# Redesigning a minibinder against pyridoxal phosphate homeostasis protein

Target, the pyridoxal phosphate homeostasis protein from Gammaproteobacteria: MIDIEKNYQALQSRIQSSLALTGQEESGFTIVAVSKKKSLAEIETAYRLGLNHFGENYVQEAVQKIKSFHHKATWHFIGSIQSNKAKPIAENFDWVHTITRYSIAEKLDKYRPKSMPPLHVCIQIQLHQDDSRNSLPINKLPEMATKVENLPNLKLRGLMGMTRFGASEEERHQSYKTMEMASESLKNNGFEIDTLSMGMSDDLEIAIHNHANMIRIGTALFGPRQ

Starting binder, 80 residues: MLSPRKYLDILEAIVKFYYKGNERVQKALKKVRDSGENPTIDDLLEVVELAKSVDPDLPFLLKLLEAKLEKQRREERERR

Predicted starting complex, target first:
Amino acid sequence: MIDIEKNYQALQSRIQSSLALTGQEESGFTIVAVSKKKSLAEIETAYRLGLNHFGENYVQEAVQKIKSFHHKATWHFIGSIQSNKAKPIAENFDWVHTITRYSIAEKLDKYRPKSMPPLHVCIQIQLHQDDSRNSLPINKLPEMATKVENLPNLKLRGLMGMTRFGASEEERHQSYKTMEMASESLKNNGFEIDTLSMGMSDDLEIAIHNHANMIRIGTALFGPRQ
Amino acid sequence: MLSPRKYLDILEAIVKFYYKGNERVQKALKKVRDSGENPTIDDLLEVVELAKSVDPDLPFLLKLLEAKLEKQRREERERR
């Protein structure tokens, strides 16, 4: 039996130690509980522990959960965006982390109801040679950021990145340092961004060392996937 | 710079999570905790050295803590 409360306590200890050693404040730090393939009961347990940010990869599953979950929560879409799913994403989520092409951002903007707050978005940038996720090459970032910032129903919040599966400690450090440098470059060019979405169960300490303020946690909270 | 007490709290959390089954490391840390209100930097580094003797491939957070303790020890010695 997975003990989500015990896992959360251990996770909090890792986060608190990492923030303390790097001189960072807990205020403004966000845990996104990765809830793909988790039951409403598991999400409810996490919510009762104080987690109110949930990350989902699959649109149909996620929309059902969002509509059935009767607590105030912030829903993050962290999966690949299929063009024909842009409308339900734009209508149901609070955040999208996976902008890799302007055409997708444009569709999200088109479908985001003006009655809702702007959709918070991160641009997903490429941190490793494996291109299976179609992440945006870093040299394209300034142009993409400029174009996304001009979309009135989106709010550009920052960057998202993932390290290569099986990456060494040194590789993870370099990847997250690259994220931090890219974010600083955008800020120096006048973008009002405040989010580095990076770090997962195996490497959140390294991500926090490189100033992540939003981590996406599945395994460390809910246990290994089946 | 953090106080030595704060470093002790962090070291305790690291040892509890990464060295759960190692009674030598846990006992050494408890001895430092029990010895008074303010551990020395050297006391904390002794626990780190014991952890290295168990497994020289330290968790990242413990390597970072060691680096911070070593820096603080150097700065204290330079002030003397």
């Amino acid at each position: 039996m997975i003990d989500i409360e015990k896992n959360y306590q251990a996770l909090q200890s890792r986060i608190q130690s990492s923030l303390a050693l790097t001189g960072q404040e807990e205020s403004g730090f966000t845990i996104v509980a990765v809830s793909k393939k988790k039951s409403l009961a598991e999400i409810e347990t996490a919510y009762r522990l104080g987690l109110n940010h949930f990350g989902e990869n699959y649109v149909q599953e996620a929309v059902q959960k969002i509509k059935s979950f009767h607590h105030k929560a912030t829903w993050h879409f962290i999966g690949s965006i299929q063009s024909n799913k842009a409308k339900p994403i734009a209508e149901n989520f609070d955040w999208v982390h996976t902008i890799t092409r302007y055409s997708i951002a444009e569709k999200l903007d088109k479908y985001r109801p003006k009655s809702m707050p702007p959709l918070h978005v991160c641009i997903q940038i490429q941190l490793h040679q494996d291109d299976s996720r179609n992440s945006l090459p870093i040299n394209k970032l300034p142009e993409m950021a400029t174009k996304v910032e001009n979309l009135p129903n989106l709010k550009l919040r920052g960057l998202m990145g993932m390290t290569r599966f099986g990456a060494s400690e040194e590789e993870r450090h370099q990847s997250y340092k690259t994220m931090e440098m890219a974010s600083e470059s955008l800020k120096n060019n006048g973008f009002e961004i405040d989010t580095l979405s990076m770090g997962m169960s195996d490497d959140l300490e390294i991500a926090i060392h490189n100033h992540a303020n939003m981590i996406r946690i599945g395994t460390a909270l809910f246990g290994p996937r089946q | 710079m953090l106080s030595p007490r704060k470093y002790l709290d962090i070291l305790e959390a690291i040892v509890k999570f990464y060295y759960k089954g190692n009674e030598r490391v846990q006992k050494a840390l408890k001895k430092v905790r029990d010895s008074g209100e303010n551990p020395t930097i050297d006391d904390l580094l002794e626990v780190v050295e014991l952890a290295k003797s168990v497994d020289p491939d330290l968790p990242f957070l413990l390597k970072l803590l060691e680096a911070k303790l070593e820096k603080q020890r150097r700065e204290e010695r330079e002030r003397r």

The site is helical. One stretch of the target supplies A10, S13, R14, S17, S18, A20, L21 and T22, and a neighbouring patch supplies E169, H173, E205, I206 and H209.

The starting binder approaches with helices 1 and 4. Its Y7, I10, L61, L64, L65 and K68 gather around target L21, while F17 lies against target A10 and R14, and F60 meets the neighbouring patch. Binder Y18 hydrogen-bonds to target E205, and binder K63 forms a salt bridge with target E169.

Every structure here is a prediction, and every outcome is computed rather than measured. Each round makes changes to the incumbent, the best binder so far.

## Round 1: F60A

F60A scores far below the starting design. The phenylalanine on helix 4 rests against target E169, H173, E205, I206 and H209. With alanine, the binder cannot be placed reliably, probably because a methyl group covers so little of that patch. The change is dropped.

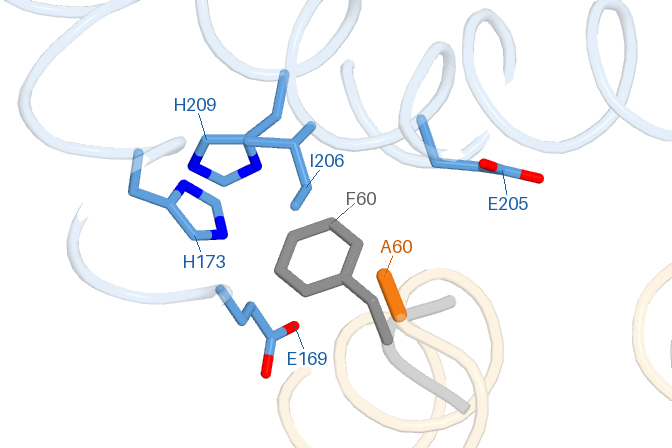
F60A beside target E169, H173, E205, I206 and H209, with the old side chain gray, the new one orange and target residues blue. These views use one predicted model apiece and draw its polar contacts as dashes; the text counts only contacts that most of the models share.

## Round 2: Y7L

Y7L is predicted to be tolerated, scoring about level with the incumbent. The tyrosine on helix 1 touches target L21, whereas leucine makes no consistent contact, so this interaction appears dispensable. With nothing gained, Y7 stays.

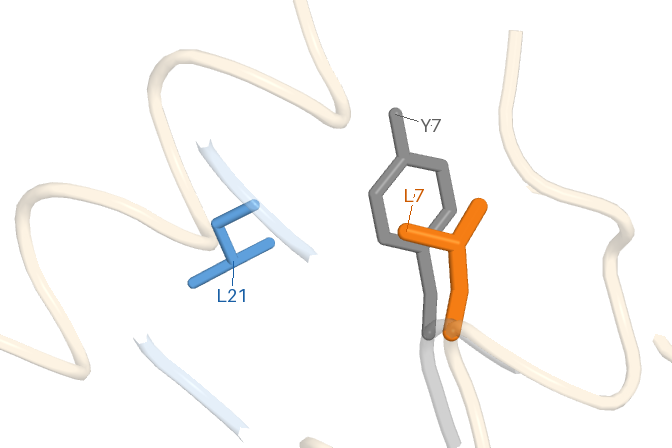
Y7L beside target L21.

## Round 3: L64W

The L64W variant is predicted to bind much more weakly. Leucine on helix 4 sits against target L21, and tryptophan leaves the binding mode uncertain. The rigid indole may be too bulky for this space. L64 stays.

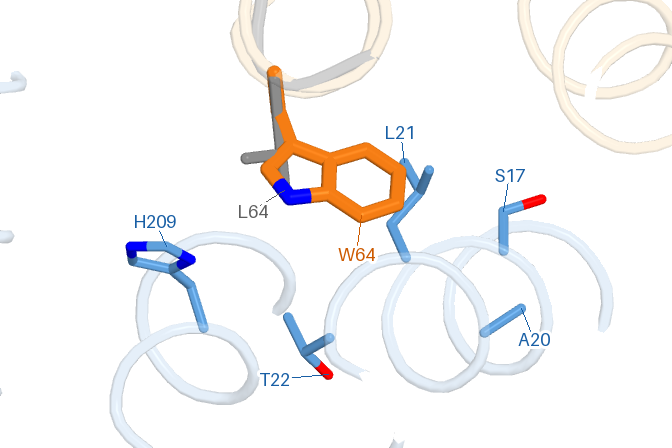
L64W laid onto the earlier design's pose, with target S17, A20, L21, T22 and H209.

## Round 4: A13Y, F17M, L61F

Together, A13Y, F17M and L61F are predicted to be severely damaging. On helix 1, A13 grazes target S13 and S17, and F17 covers target A10 and R14. On helix 4, L61 meets target S18, L21 and E205. The variant has no dependable placement and is set aside. The new rings may crowd the interface, but no single change can be blamed.

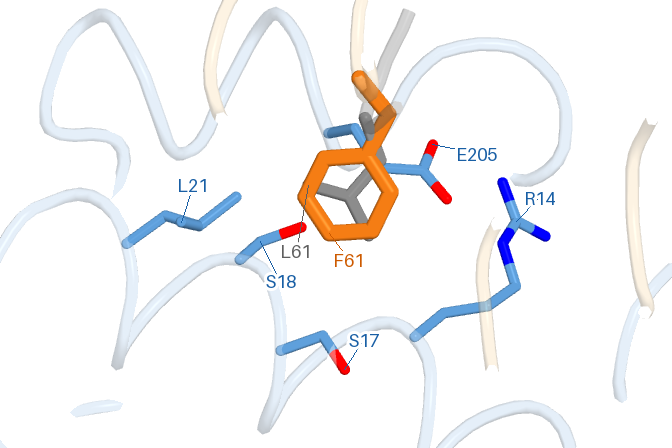
L61F among target R14, S17, S18, L21 and E205.

## Round 5: L2V

L2V scores below the incumbent and is dropped. This loop residue only brushes target A20 and L21, yet valine makes the docking uncertain. Such light contacts do not explain the loss.

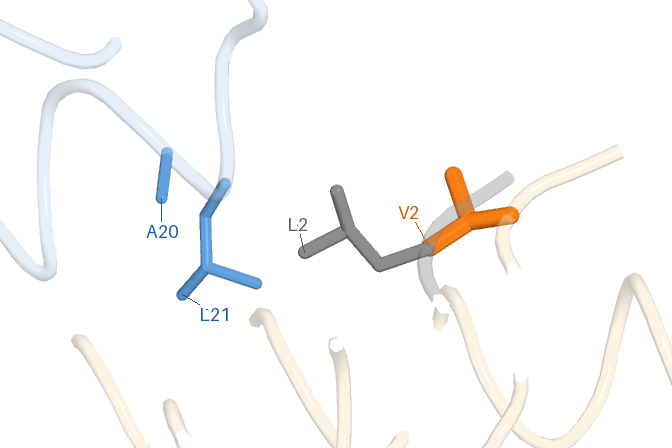
L2V near target A20 and L21.

## Round 6: A13L, L64Y, L65I

With A13L, L64Y and L65I, predicted binding is much weaker. Binder A13 lies close to target S13 and S17, and L64 and L65 both contact target L21. No clear binding mode survives. A ring at 64 may fit poorly, as in round 3, though the other changes could contribute. The incumbent stands.

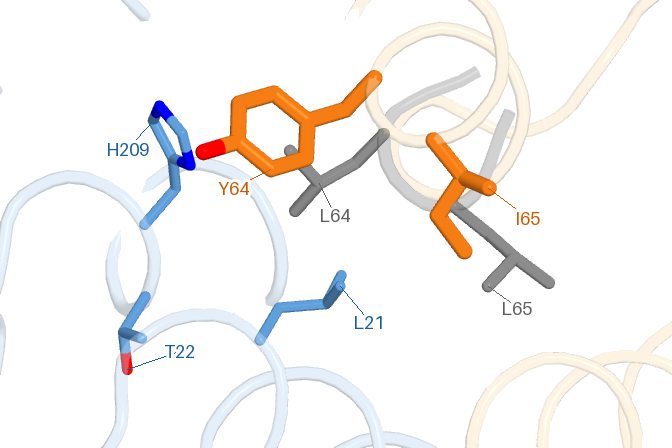
L64Y and L65I with target L21, T22 and H209.

## Round 7: F60Y

The F60Y variant is predicted to bind more tightly and becomes the incumbent. The ring still lies against target E169, E205 and I206, loses its contact with H173, and gains a hydrogen bond to H209. Tyrosine plausibly suits this partly polar patch because it keeps the aromatic surface while offering the histidine a hydroxyl partner.

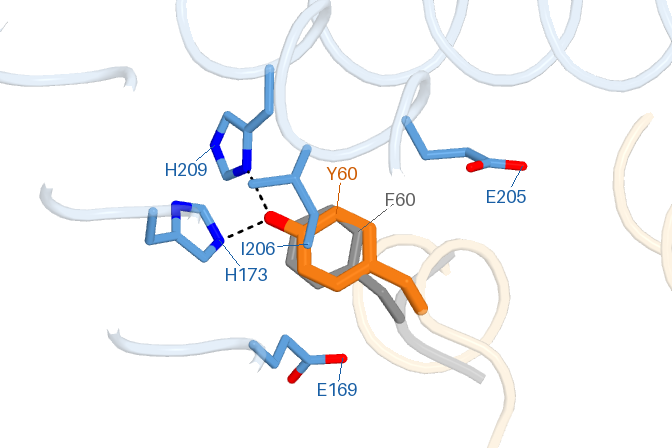
F60Y among target E169, H173, E205, I206 and H209.

## Round 8: F17Y

F17Y scores about the same as the new incumbent and is not adopted. Phenylalanine contacts target A10 and R14, while tyrosine keeps only A10. The contact between this position and the arginine seems to matter little.

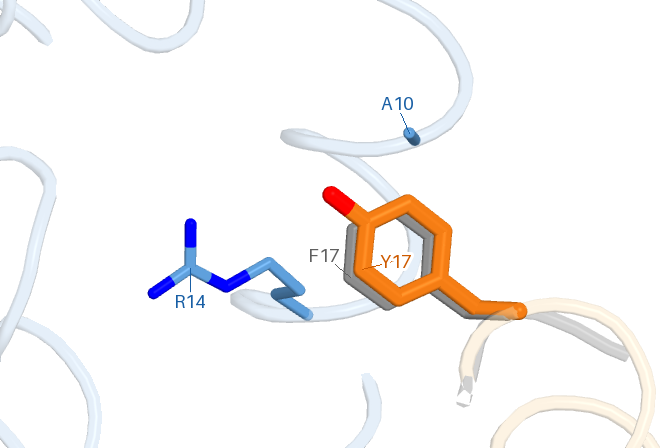
F17Y beside target A10 and R14.

## Round 9: I10N, F17Y, L61P

The combination of I10N, F17Y and L61P scores far below the incumbent. Binder I10 touches target L21, and L61 now meets target S17, S18, L21 and E205. The variant cannot be positioned with confidence and is discarded. Since F17Y alone is tolerated, suspicion falls on the polar asparagine beside a leucine and on proline, which tends to break helices.

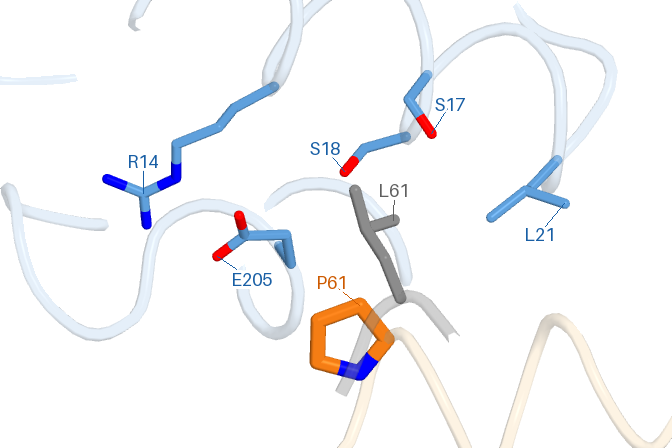
L61P with target R14, S17, S18, L21 and E205.

## Round 10: Y7F, L64V, L65R

Y7F, L64V and L65R are jointly predicted to be very damaging. In the incumbent, Y7 and L65 lean on target L21, while L64 now only skims target L21 and H209. The variant's placement is unresolved. Charged arginine in a hydrophobic cluster is a plausible cause, though it is not tested alone. None of the changes is kept.

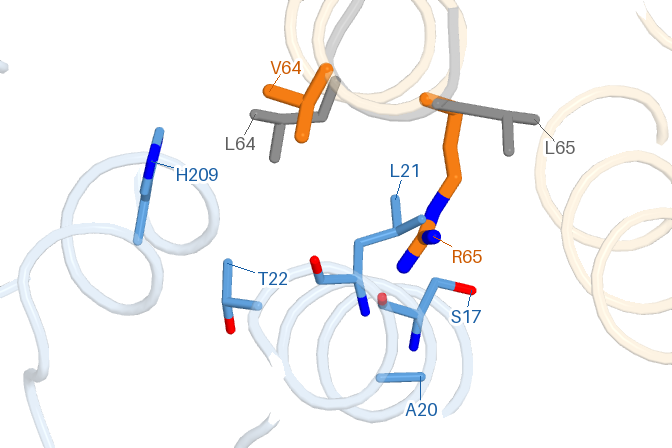
L65R and L64V laid onto the earlier design's pose, with target S17, A20, L21, T22 and H209.

## Round 11: Y7F, E37P, Y60F

A binder carrying Y7F, E37P and Y60F is predicted to bind more weakly. F60 touches target E169, E205, I206 and H209 but lacks the hydrogen bond. F7 loses its hold on target L21, and loop position 37 has no consistent contact before or after.

Elsewhere, binder I10 gains target S17, binder L2 loses target A20, and binder K20 no longer sits near the like charge of target K6. Given round 7, the missing hydroxyl at 60 probably contributes to the decline. The incumbent stands.

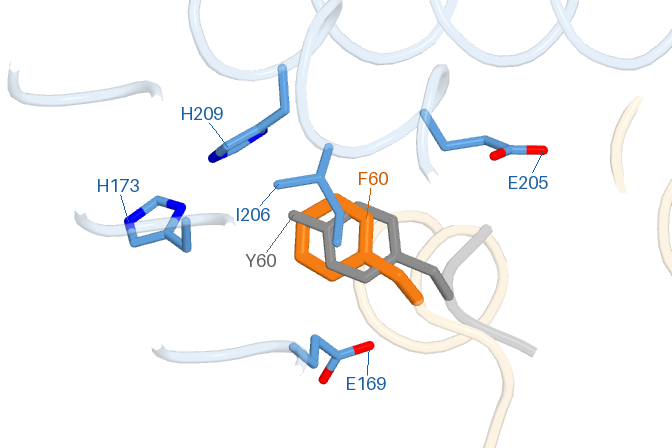
Y60F among target E169, H173, E205, I206 and H209.

## Round 12: L61K

L61K scores far below the incumbent. Leucine nestles among target S17, S18, L21 and E205, and lysine yields no trustworthy complex. Burying its charge probably costs more than pairing with that glutamate could repay. L61 stays.

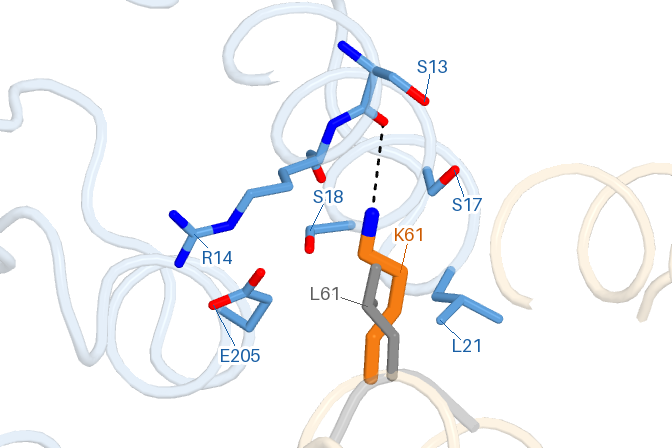
L61K with target S13, R14, S17, S18, L21 and E205.

## Round 13: I10K, F17A, L61F

Much weaker binding is predicted for I10K, F17A and L61F together. They put a charge beside target L21, remove the ring covering target A10 and R14, and enlarge binder position 61. Any of these could explain why the variant finds no clear placement. All are dropped.

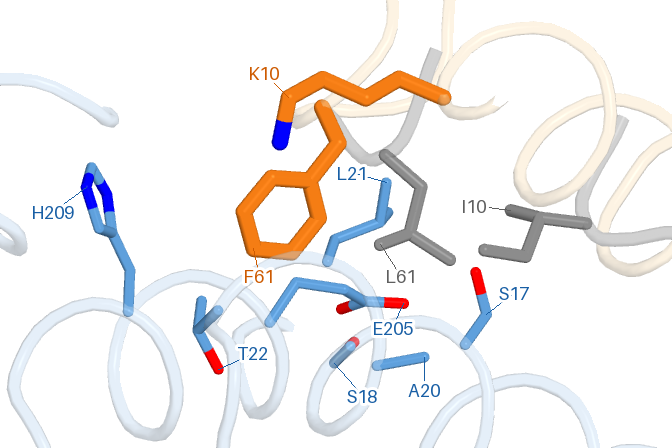
L61F and I10K with target S17, S18, A20, L21, T22, E205 and H209.

## Round 14: L61M

L61M is predicted to be severely damaging. Leucine's contacts with target S17, S18, L21 and E205 give way to an uncertain binding mode. Methionine is also hydrophobic but, like lysine, is unbranched, suggesting that leucine's shape matters here. The incumbent is unchanged.

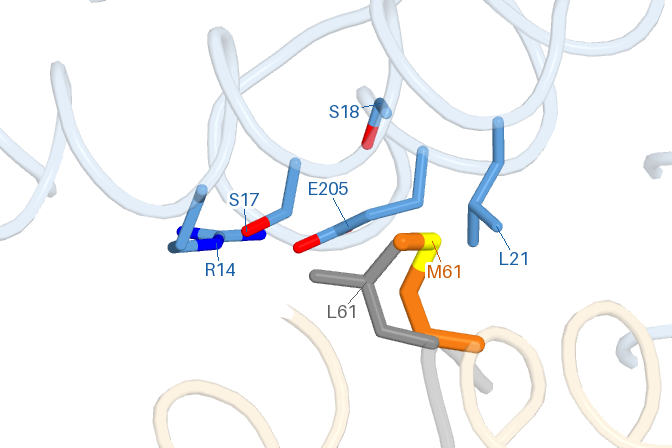
L61M among target R14, S17, S18, L21 and E205.

## Round 15: K68W

K68W scores below the incumbent. Lysine on helix 4 rests on target L21. With tryptophan, the binder docks differently, and the new residue meets target P142, S185, L186, N189 and F191, hydrogen-bonding to S185. These contacts apparently do not make up for the original arrangement, and K68 stays.

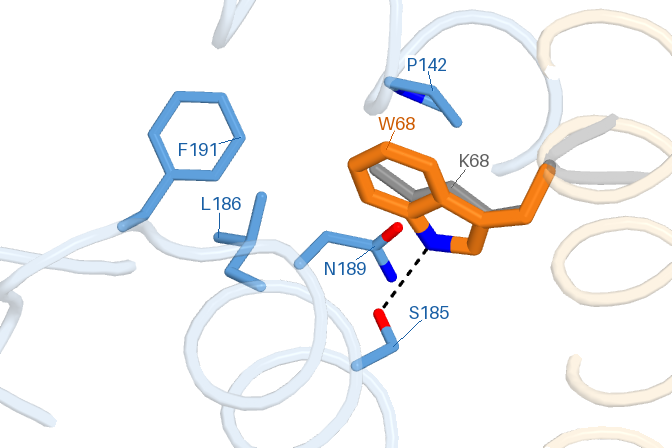
K68W, with the old binder laid onto the new pose, beside target P142, S185, L186, N189 and F191.

## Round 16: Y60L

With Y60L, the binder is predicted to bind far more weakly. Tyrosine contacts target E169, E205 and I206 and hydrogen-bonds to H209, whereas leucine gives no reliable placement. Alongside the alanine and phenylalanine results, this suggests that the patch needs a broad aromatic face. Y60 stays.

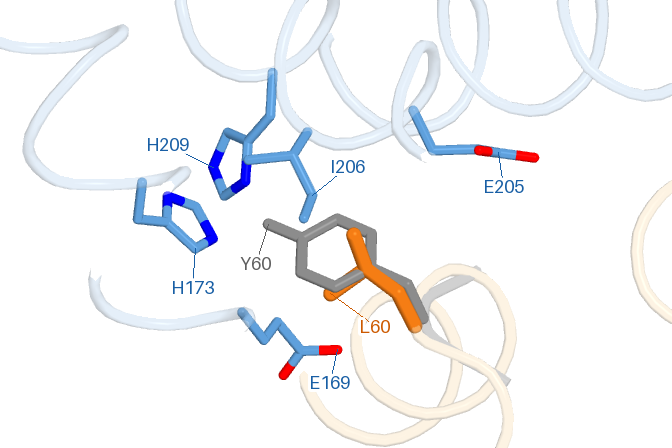
Y60L laid onto the earlier design's pose, with target E169, H173, E205, I206 and H209.

## Round 17: A13F, F17E, L64M

A13F, F17E and L64M together are predicted to be strongly advantageous, and the variant becomes the incumbent. Where A13 only grazes target S13 and S17, F13 lies against target A10, S13 and R14. It takes over the surface vacated by F17, whose replacement E17 just brushes target A10. M64 settles against target S18 and L21, replacing leucine's faint contacts with L21 and H209.

Binder I10 also gains target S17, while Y18 loses its hydrogen bond to target E205 and L61 loses target S18. A better-placed ring and a flexible methionine may both improve the fit, but their contributions cannot be separated from each other or from F17E.

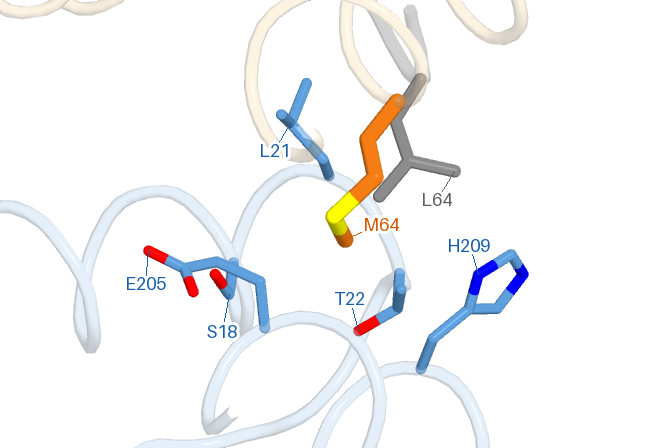
L64M with target S18, L21, T22, E205 and H209.

## Final design

The best design comes from round 17. It carries A13F, F17E, F60Y and L64M, scores far above the start, and has a confidently predicted interface.

Final sequence: MLSPRKYLDILEFIVKEYYKGNERVQKALKKVRDSGENPTIDDLLEVVELAKSVDPDLPYLLKMLEAKLEKQRREERERR

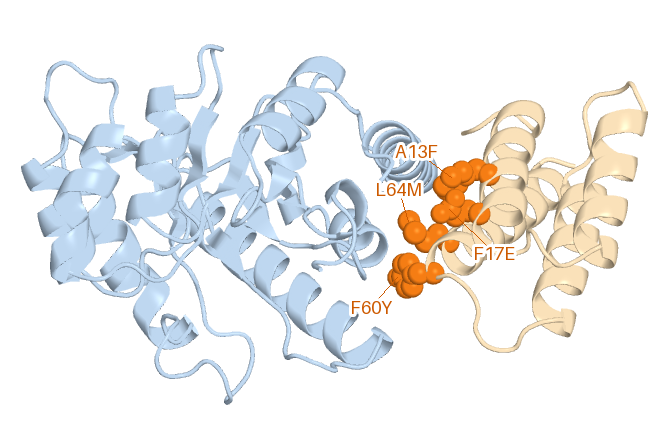
The final complex, with the target pale blue, the binder pale orange and side chains that differ from the start as orange spheres.

## What this target wants

The predictions favor an aromatic ring at binder position 60, against target E169, E205 and I206. Tyrosine, which hydrogen-bonds to target H209, does best among the residues tried. At binder position 61 they favor leucine, beside target S17 and E205, where even methionine fares badly.

Around target L21, the favored design keeps a largely nonpolar collar of L2, Y7, I10, M64, L65 and K68, although Y7 can give way to leucine. It also retains the salt bridge from binder K63 to target E169. Phenylalanine at 13, covering target A10, S13 and R14, is favored as a set with glutamate at 17 and methionine at 64.

The predictions argue against alanine or leucine at 60, lysine or methionine at 61, tryptophan at 64 or 68, and valine at 2. Polar or charged residues at 10 and 65, and proline or phenylalanine at 61, also look unfavorable, though that evidence comes only from combined changes.